Client: The target is a nucleotidyltransferase domain-containing protein from Lachnospiraceae, and the binder is a nanobody.

Target sequence: MTAQVSKIVENDFRKRLERVLYLIESYGIRYSEIGVFGSYARNDYVAASDIDLCIITDYRPGLKVSGSLREDAEELNVDIVWITPDSFQNSDSRFMTNIRKDYRRVA

Starting nanobody: QVQLVESGGGLVQPGRSLRLSCAASGYISSLLIMAWYRQAPGKQRELVASISGGGNTEYADSVKGRFTISRDNGKNTVYLQMNSLKPEDTAVYYCNVGYFLYWGQGTQVTVSS

The predicted pose of the binder on its target:
């Protein structure tokens, strides 16, 4: 991948991340933290990779709001995971341990 | 396209203070985490301090009690007040917003006799 193509992929990642953060704000979602995990956080993504985004909150919205956000995020190739602060800090599951390992807070 | 511009670095004697500033050239959401990182020659870039949109702060152990991060959301600016500077604080200091989103070019801080 040439240096110019790498910059294009990086700029695309930043635009998609910025856009989904704007959407989360526009839906009025309350959160403690928002962060990225997975391939983008490890810097081992490809152009086709989805952004793995976790929203850490005790205030998960109802299905109408969370479903609308999920649909909007899918158009940006962003996968949203909802996590409570307690689960993020204390869960021993392999799923949660893998998220914490890669996690990079953005908001 | 938003750019971060650092200022306030320089050469100072041990025990002196510096205040770093970092301003965005355009709109940045006040919800994004803002941070200062530093990198000394031959070392990995390390977090110095961060401040959330809500004002919650974190500091590296090596700077606690000496450095203070603050933000002015009206000016899209983050500051680092560095007191009681030591030679070990010598590094290039980088402003960061939203971790992946925006990085400054860095400002050199040198603490030497």
């Amino acid at each position: 991948m040439t240096a110019q193509v790498s910059k294009i992929v990086e700029n695309d990642f930043r635009k998609r991340l910025e856009r989904v953060l704007y959407l989360i704000e526009s839906y009025g979602i309350r959160y403690s933290e928002i962060g990225v995990f997975g391939s983008y956080a490890r810097n081992d993504y490809v152009a086709a990779s989805d952004i793995d985004l976790c929203i850490i909150t005790d205030y998960r919205p109802g299905l109408k709001v969370s479903g609308s956000l999920r649909e909007d995020a899918e158009e940006l190739n962003v996968d949203i995971v909802w996590i409570t602060p307690d689960s993020f800090q204390n869960s021993d599951s392999r799923f949660m341990t893998n998220i914490r390992k890669d996690y990079r807070r953005v908001a | 396209q938003v750019q971060l511009v650092e200022s306030g670095g320089g050469l100072v004697q041990p025990g002196r203070s510096l205040r770093l500033s970092c301003a965005a050239s355009g709109y940045i959401s006040s919800l994004l985490i803002m941070a200062w990182y530093r990198q000394a020659p031959g070392k990995q870039r390390e977090l110095v301090a961060s401040i959330s949109g809500g004002g919650n702060t974190e500091y590296a152990d090596s700077v606690k009690g000496r450095f203070t991060i603050s933000r002015d959301n009206g000016k899209n600016t983050v500051y680092l007040q560095m007191n009681s500077l030591k030679p070990e604080d010598t590094a290039v200091y980088y402003c960061n917003v939203g971790y992946f989103l925006y990085w400054g070019q860095g400002t050199q801080v040198t603490v030497s006799s």

How does this design sit?

Consultant: All structures and binding changes here come from computation, with no measurement to confirm them. Numbering runs sequentially along each chain. In CDR1, binder Leu31 rests against target Glu25, while binder Ile33 lies along target Arg105 and Val106, with a hydrogen bond between its backbone and that of Val106. In CDR3, binder Phe100 nestles among target Phe13, Leu17, Val36, Ala41, Arg104 and Val106. Beside it, Tyr99 meets target Arg104, Leu101 covers target Arg14 and Leu17, and Tyr102 hydrogen-bonds to target Glu18.

Client: What does L31I/L32F/I33L do? Between those two CDR1 contacts, binder Leu32 only grazes target Leu21, Val106 and Ala107.

Consultant: Predicted affinity rises, making this variant the current lead. Ile31 reaches target Leu21, Ile24 and Tyr31 as well as Glu25. Phe32 lies against target Glu18, Leu21 and Tyr22, and Leu33 keeps the backbone bond. Broader nonpolar coverage of the helix probably helps, though the mutations cannot be credited separately.

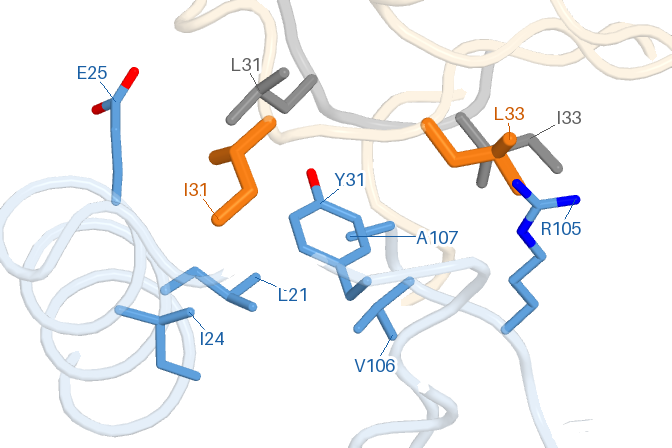
L31I and I33L near target Leu21, Ile24, Tyr31 and Val106, with old side chains gray, new ones orange and target residues blue. Each close-up shows one of several predicted models, with close polar atoms joined by dashes; the discussion ignores those that don't recur across predictions.

Client: And L33V? Binder Leu33 touches target Arg105 and Ala107.

Consultant: It is inferior by the score. Val33 retains those contacts and the backbone bond, even adding packing on target Val106, but binder Ile31 loses target Ile24. The shorter, branched side chain may seat the loop less well.

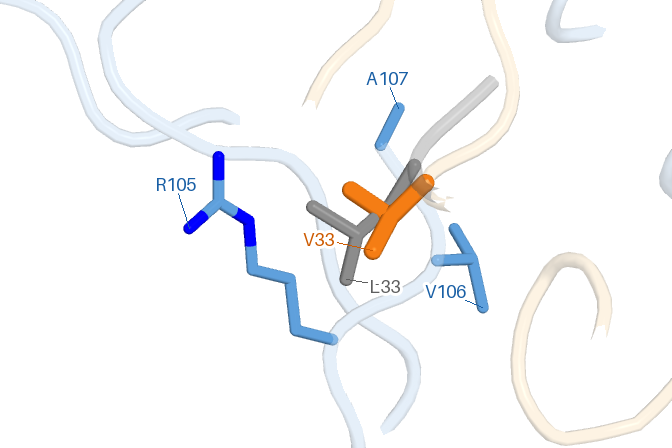
L33V beside target Arg105, Val106 and Ala107.

Client: F100Y adds a hydroxyl to the binder ring that sits among target Phe13, Leu17, Val36, Arg104 and Val106.

Consultant: The calculation disfavors it. Tyr100 reaches target Tyr40 and hydrogen-bonds to the backbone of Ala41, but gives up Phe13 and the backbone bond to target Arg14. Accommodating a polar group in this largely hydrophobic pocket probably displaces the ring.

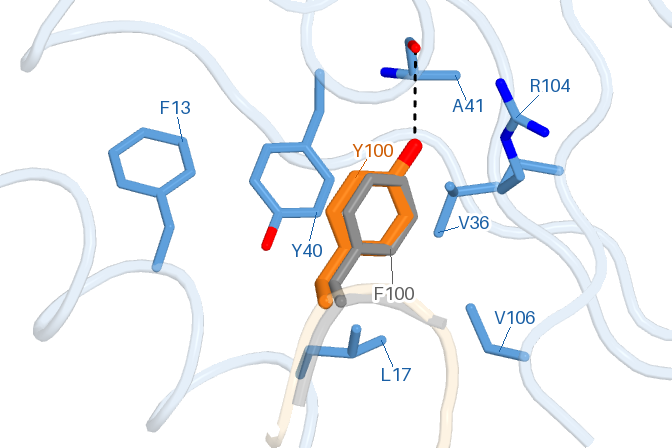
F100Y among target Phe13, Leu17, Val36, Tyr40 and Ala41.

Client: What about S30Q/I31W/G98F? Binder Ser30 brushes target Glu25, Ile31 fits against target Leu21, Ile24, Glu25 and Tyr31, and Gly98 skims target Val106.

Consultant: Predicted affinity falls sharply, and no reliable pose emerges. All three side chains grow, so crowding is plausible, but there are no dependable contacts to identify the cause.

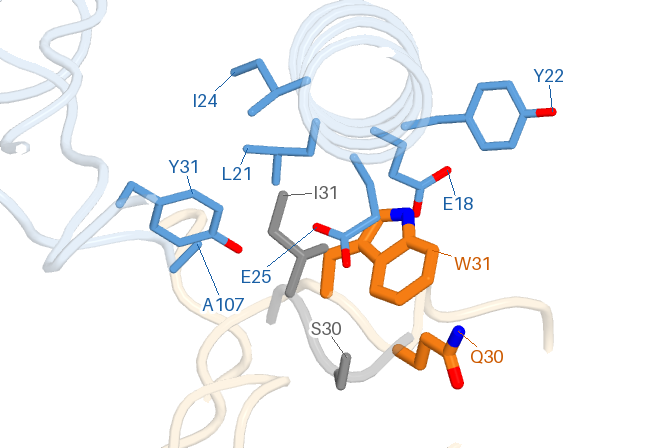
I31W and S30Q near target Leu21, Ile24, Glu25 and Tyr31.

Client: Take L33A/E58K. Binder Leu33 rests on target Arg105 and Ala107. Binder Glu58, in CDR2, forms a salt bridge with target Arg105 but lies near the like-charged target Glu33.

Consultant: Predicted affinity is about unchanged, so the current lead stays. Lys58 pairs with target Glu33, Ala33 keeps the backbone bond, and binder Ser50 and Asn56 gain hydrogen bonds to target Arg105. Meanwhile, CDR1 loses contacts with target Ile24, Glu25 and Tyr31. The gains and losses may cancel.

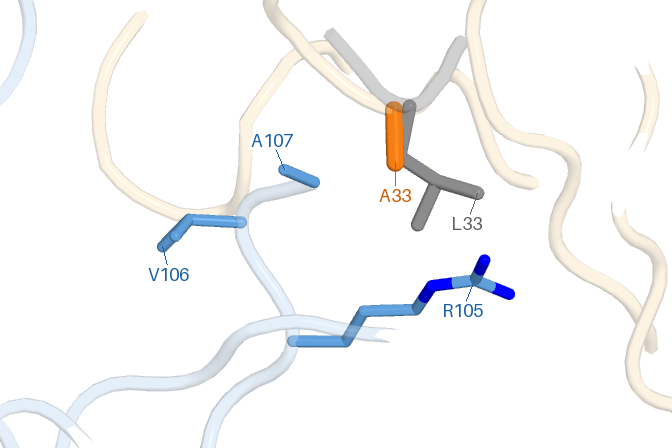
L33A beside target Arg105, Val106 and Ala107.

Client: Y99E puts an acid where binder Tyr99 leans on target Arg104.

Consultant: It is computed to be unfavorable. Glu99 does form a salt bridge with that arginine, but neighboring Phe100 trades target Phe13 for Tyr40. The charge pair may not repay its desolvation cost and the disturbance to the pocket.

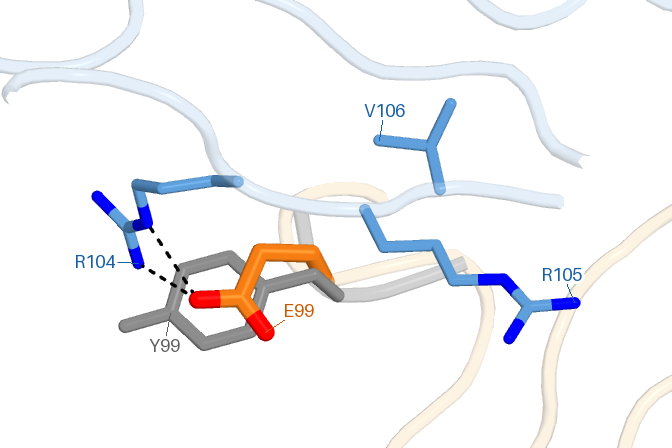
Y99E beside target Arg104, Arg105 and Val106.

Client: How does G98D fare? Binder Gly98 makes only glancing contact with target Val106.

Consultant: It is strongly disfavored by the calculation, with no trustworthy pose. Both replacements of this glycine coincide with an uncertain pose, suggesting that there is little room for a side chain or that the loop needs glycine's backbone freedom.

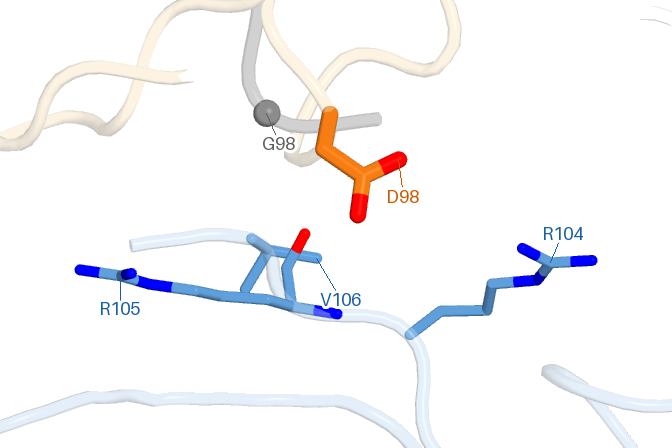
G98D, laid onto the earlier design's pose, near target Arg104, Arg105 and Val106.

Client: Consider F100L/Y102T. Binder Phe100 fills the pocket by target Phe13 and Leu17, and Tyr102 hydrogen-bonds to target Glu18.

Consultant: This variant is far inferior by the score. The pose shifts, Leu100 makes only a backbone hydrogen bond to target Arg104, and Thr102 finds no lasting partner. Binder Ile31 also leaves target Ile24 and Tyr31. Removing both rings probably deprives CDR3 of its anchorage.

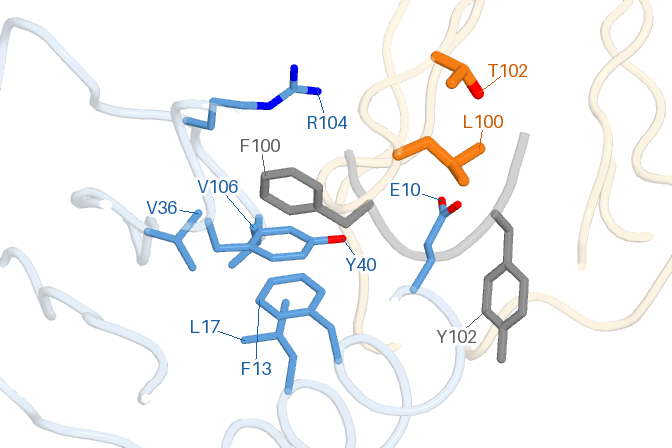
F100L and Y102T with target Phe13, Leu17, Val36 and Arg104.

Client: And I31V/L33I? Binder Ile31 contacts target Leu21, Ile24, Glu25 and Tyr31, while Leu33 contacts target Arg105 and Ala107.

Consultant: Predicted affinity falls. Ile33 keeps the strand contacts and adds target Val106, but Val31 only brushes its surroundings. Valine may be too short to fill that site, although the mutation at 33 could also contribute.

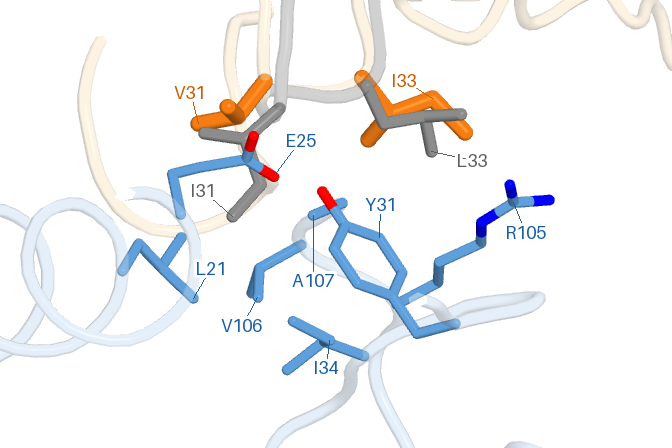
I31V and L33I near target Leu21, Glu25, Tyr31 and Val106.

Client: S29G removes a binder side chain from a residue that touches target Tyr22 and hydrogen-bonds to target Glu25.

Consultant: It is computed to be favorable and joins the current lead. Gly29 hydrogen-bonds through its backbone to target Tyr22, while binder Ser30 takes over Glu25 using both backbone and side chain. Binder Tyr102 also settles against target Glu18. Glycine's flexibility probably lets CDR1 follow the helix more closely.

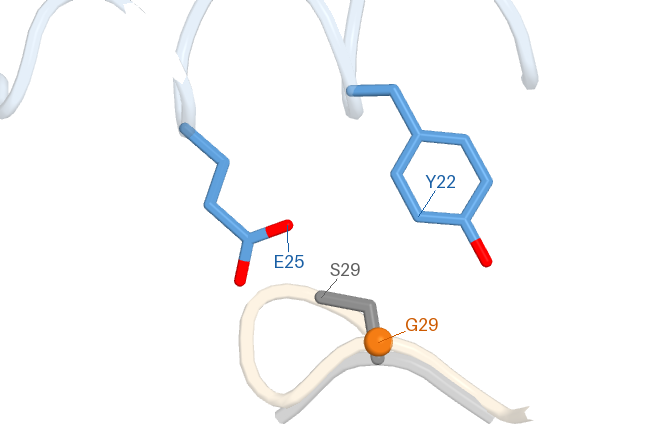
S29G beside target Tyr22 and Glu25.

Client: What happens with G54L/Y99G? Binder Gly54 has no persistent target contact, and Tyr99 rests on target Arg104.

Consultant: The pair is superior by the score, and both mutations are carried forward. Leu54 brings CDR2 against target Tyr31, Gly99 just skims target Arg105 and Val106, and binder Leu33 gains packing on Val106. The benefit could come from the added hydrophobic contact, a freer CDR3, or both.

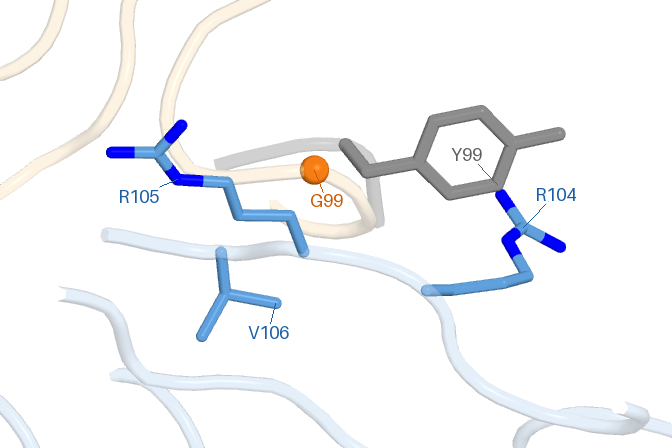
Y99G beside target Arg104, Arg105 and Val106.

Client: How about S30F/L33Y? Binder Ser30 now hydrogen-bonds to target Glu25, and Leu33 lies along target Arg105, Val106 and Ala107.

Consultant: Predicted affinity falls steeply. Phe30 hardly meets the glutamate, and Tyr33 still touches the strand but lacks the backbone bond to Val106. Binder Phe100 also loses target Leu17 and Val36. The two rings probably cost CDR1 its polar attachments and unsettle CDR3.

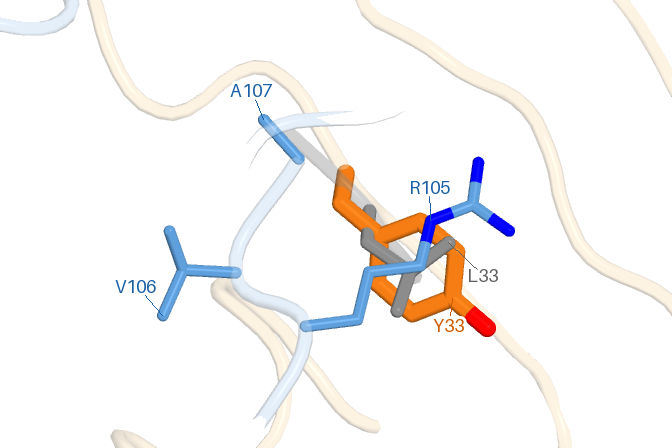
L33Y beside target Arg105, Val106 and Ala107.

Client: Then there is I31Y/F32W/S52M. Binder Ile31 now reaches target Ile34 besides its earlier partners, Phe32 covers target Glu18, Leu21 and Tyr22, and Ser52 grazes target Arg105.

Consultant: The combination is computed to be highly unfavorable. Met52 gains contact with target Glu33 and Arg105, but the binder's Tyr31 makes only faint contacts and Trp32 misses target Tyr22. Binder Leu54 also loses the target's Tyr31. The larger rings may fit the helix poorly, though no single mutation is isolated.

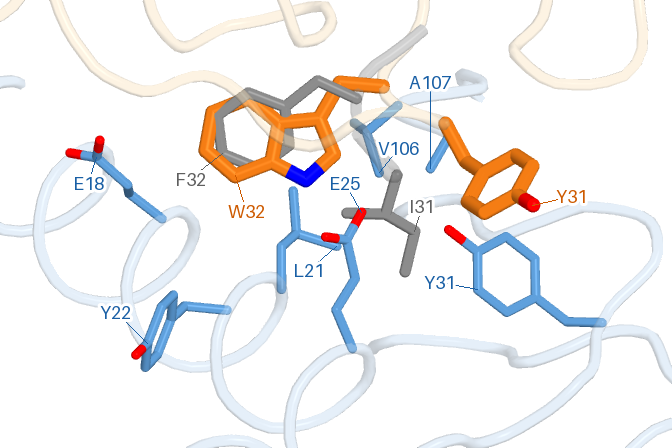
I31Y and F32W near target Glu18, Leu21, Tyr22, Glu25 and Tyr31.

Client: F100I keeps the binder position hydrophobic. Phe100 currently touches target Phe13, Leu17, Val36, Ala41, Arg104 and Val106.

Consultant: It is disfavored by the calculation. Ile100 packs only against target Tyr40, and the backbone bond to target Arg14 disappears. Hydrophobicity alone seems insufficient, as the pocket probably needs the reach and flat shape of a phenyl ring.

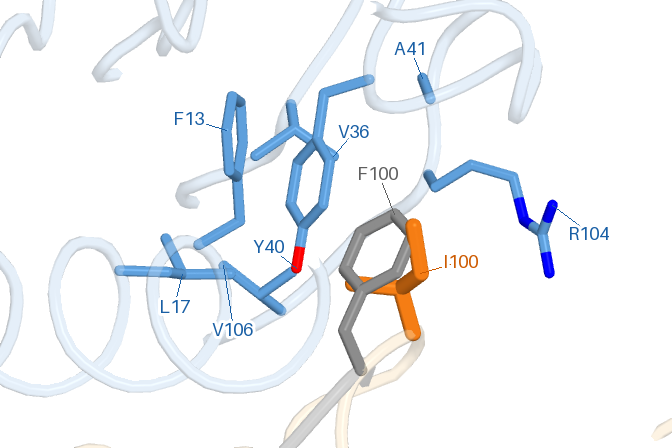
F100I among target Phe13, Leu17, Val36 and Tyr40.

Client: What of I31M/L101R? Binder Ile31 occupies the patch around target Leu21 and Ile24, and Leu101 lies across target Arg14, Leu17 and Glu18.

Consultant: It is much inferior by the score, and the nanobody adopts a different pose. Met31 moves to target Glu18, while Arg101 holds no stable contact. A positive charge may be unwelcome beside target Arg14 and Leu17, but the rearrangement obscures each mutation's role.

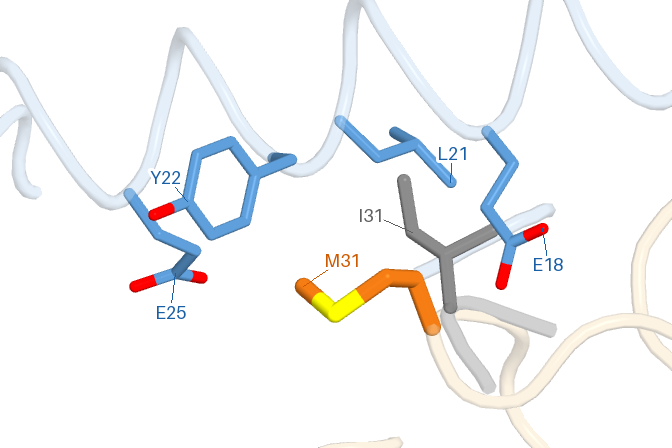
I31M, with the old binder laid onto the new pose, near target Glu18, Leu21, Tyr22 and Glu25.

Client: And F100Y on the current lead, where binder Phe100 still fills its pocket and bonds through its backbone to target Arg14?

Consultant: Here predicted affinity falls by a large margin. Tyr100 retains only target Arg104, without the Ala41 hydrogen bond it makes in the earlier variant. Binder Leu33 and Leu101 lose contacts too. Again, the pocket appears to accommodate the hydroxyl poorly.

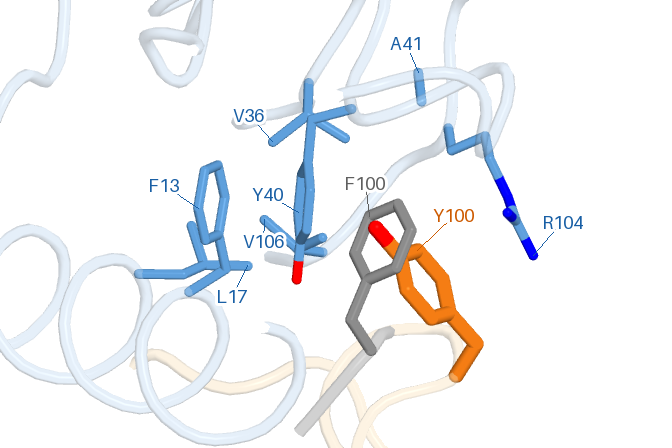
F100Y with target Phe13, Leu17, Val36, Ala41 and Arg104.

Client: How does I31R/L101Y compare? Binder Ile31 sits by target Leu21, Ile24 and Glu25, and Leu101 by target Arg14, Leu17 and Glu18.

Consultant: The calculation heavily disfavors it. Arg31 forms a salt bridge with target Glu25, but the pose shifts, Tyr101 moves to target Arg42, Asn43 and Arg104, and binder Ser30 loses its hydrogen bonds to Glu25. The new pairing probably cannot replace the fit of the two aliphatic side chains.

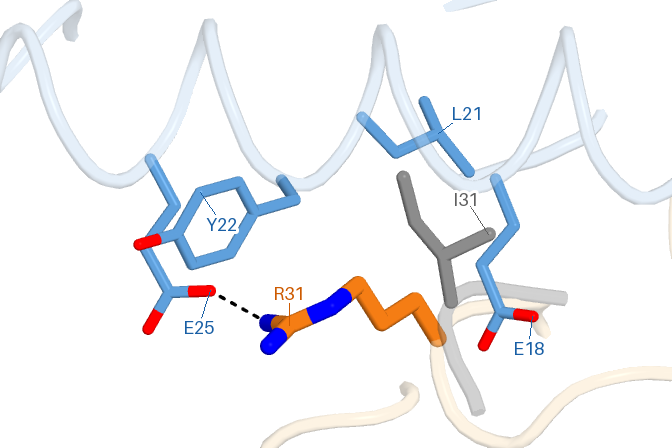
I31R, with the old binder laid onto the new pose, near target Glu18, Leu21, Tyr22 and Glu25.

Client: L33D/F100Y changes binder Leu33, on the target's Arg105 to Ala107 stretch, together with Phe100 in the pocket.

Consultant: It is computed to be very unfavorable. In a different pose, Asp33 forms a salt bridge with target Arg14 and Tyr100 has no consistent contact. F100Y alone already carries a large predicted penalty, so the aspartate's share is unclear.

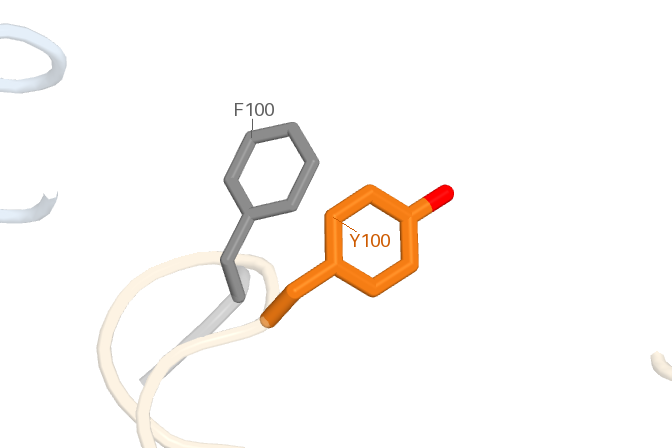
F100Y, with the old binder laid onto the new pose and no target residue close enough to be drawn.

Client: What about L33M alone? Binder Leu33 touches target Arg105, Val106 and Ala107 and makes the backbone bond to Val106.

Consultant: It is inferior by the score. Met33 preserves all of those interactions, so the contacts do not explain the difference.

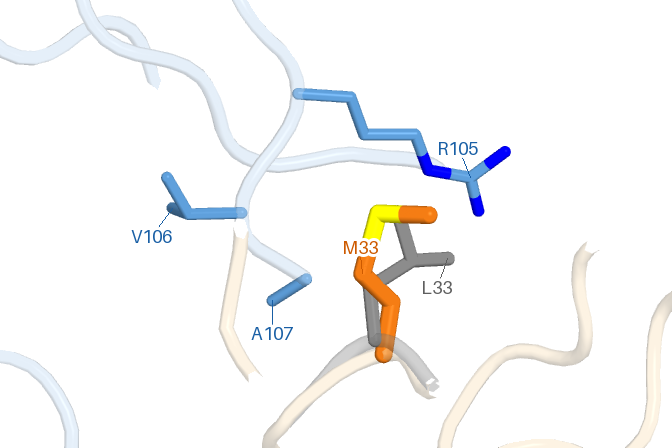
L33M beside target Arg105, Val106 and Ala107.

Client: Which design is best overall?

Consultant: It is the one carrying S29G/L31I/L32F/I33L/G54L/Y99G. Its predicted affinity is far above that of the start, and its interface is modelled with confidence.

Final sequence: QVQLVESGGGLVQPGRSLRLSCAASGYIGSIFLMAWYRQAPGKQRELVASISGLGNTEYADSVKGRFTISRDNGKNTVYLQMNSLKPEDTAVYYCNVGGFLYWGQGTQVTVSS

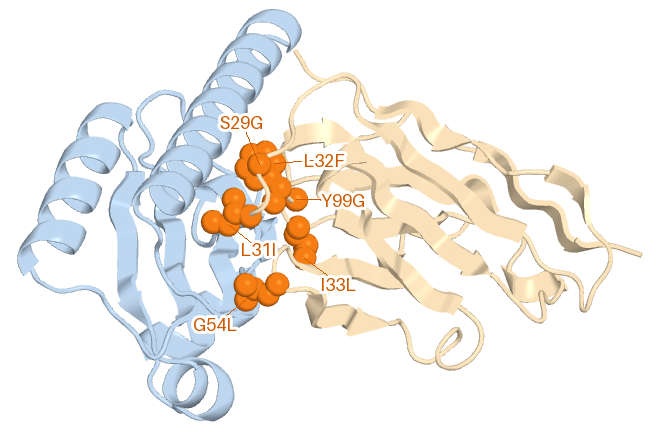
The whole final complex, with the target pale blue, the binder pale orange and side chains that differ from the start as orange spheres.

Client: So what does this target want from a binder?

Consultant: The predictions favor hydrophobic side chains of closely matched shape. Binder position 100 wants phenylalanine in the pocket formed by target Phe13, Leu17, Val36 and Val106, with Leu101 and Tyr102 alongside on target Arg14, Leu17 and Glu18. In CDR1, they favor Ile31 against target Leu21, Ile24, Tyr31 and Ile34, and Phe32 against target Glu18, Leu21 and Tyr22. At binder position 33 they favor leucine, with its backbone bonded to target Val106, although alanine is tolerated alongside E58K.

Around that core, the calculation favors binder Gly29, which appears to let Ser30 hydrogen-bond to target Glu25, along with Gly98 and the pairing of Leu54 with Gly99. It disfavors tyrosine or isoleucine at 100, aspartate at 98, and the combinations that put bulkier rings into CDR1. Salt bridges gained at the expense of the hydrophobic fit are also best avoided, since none of those variants improves predicted affinity.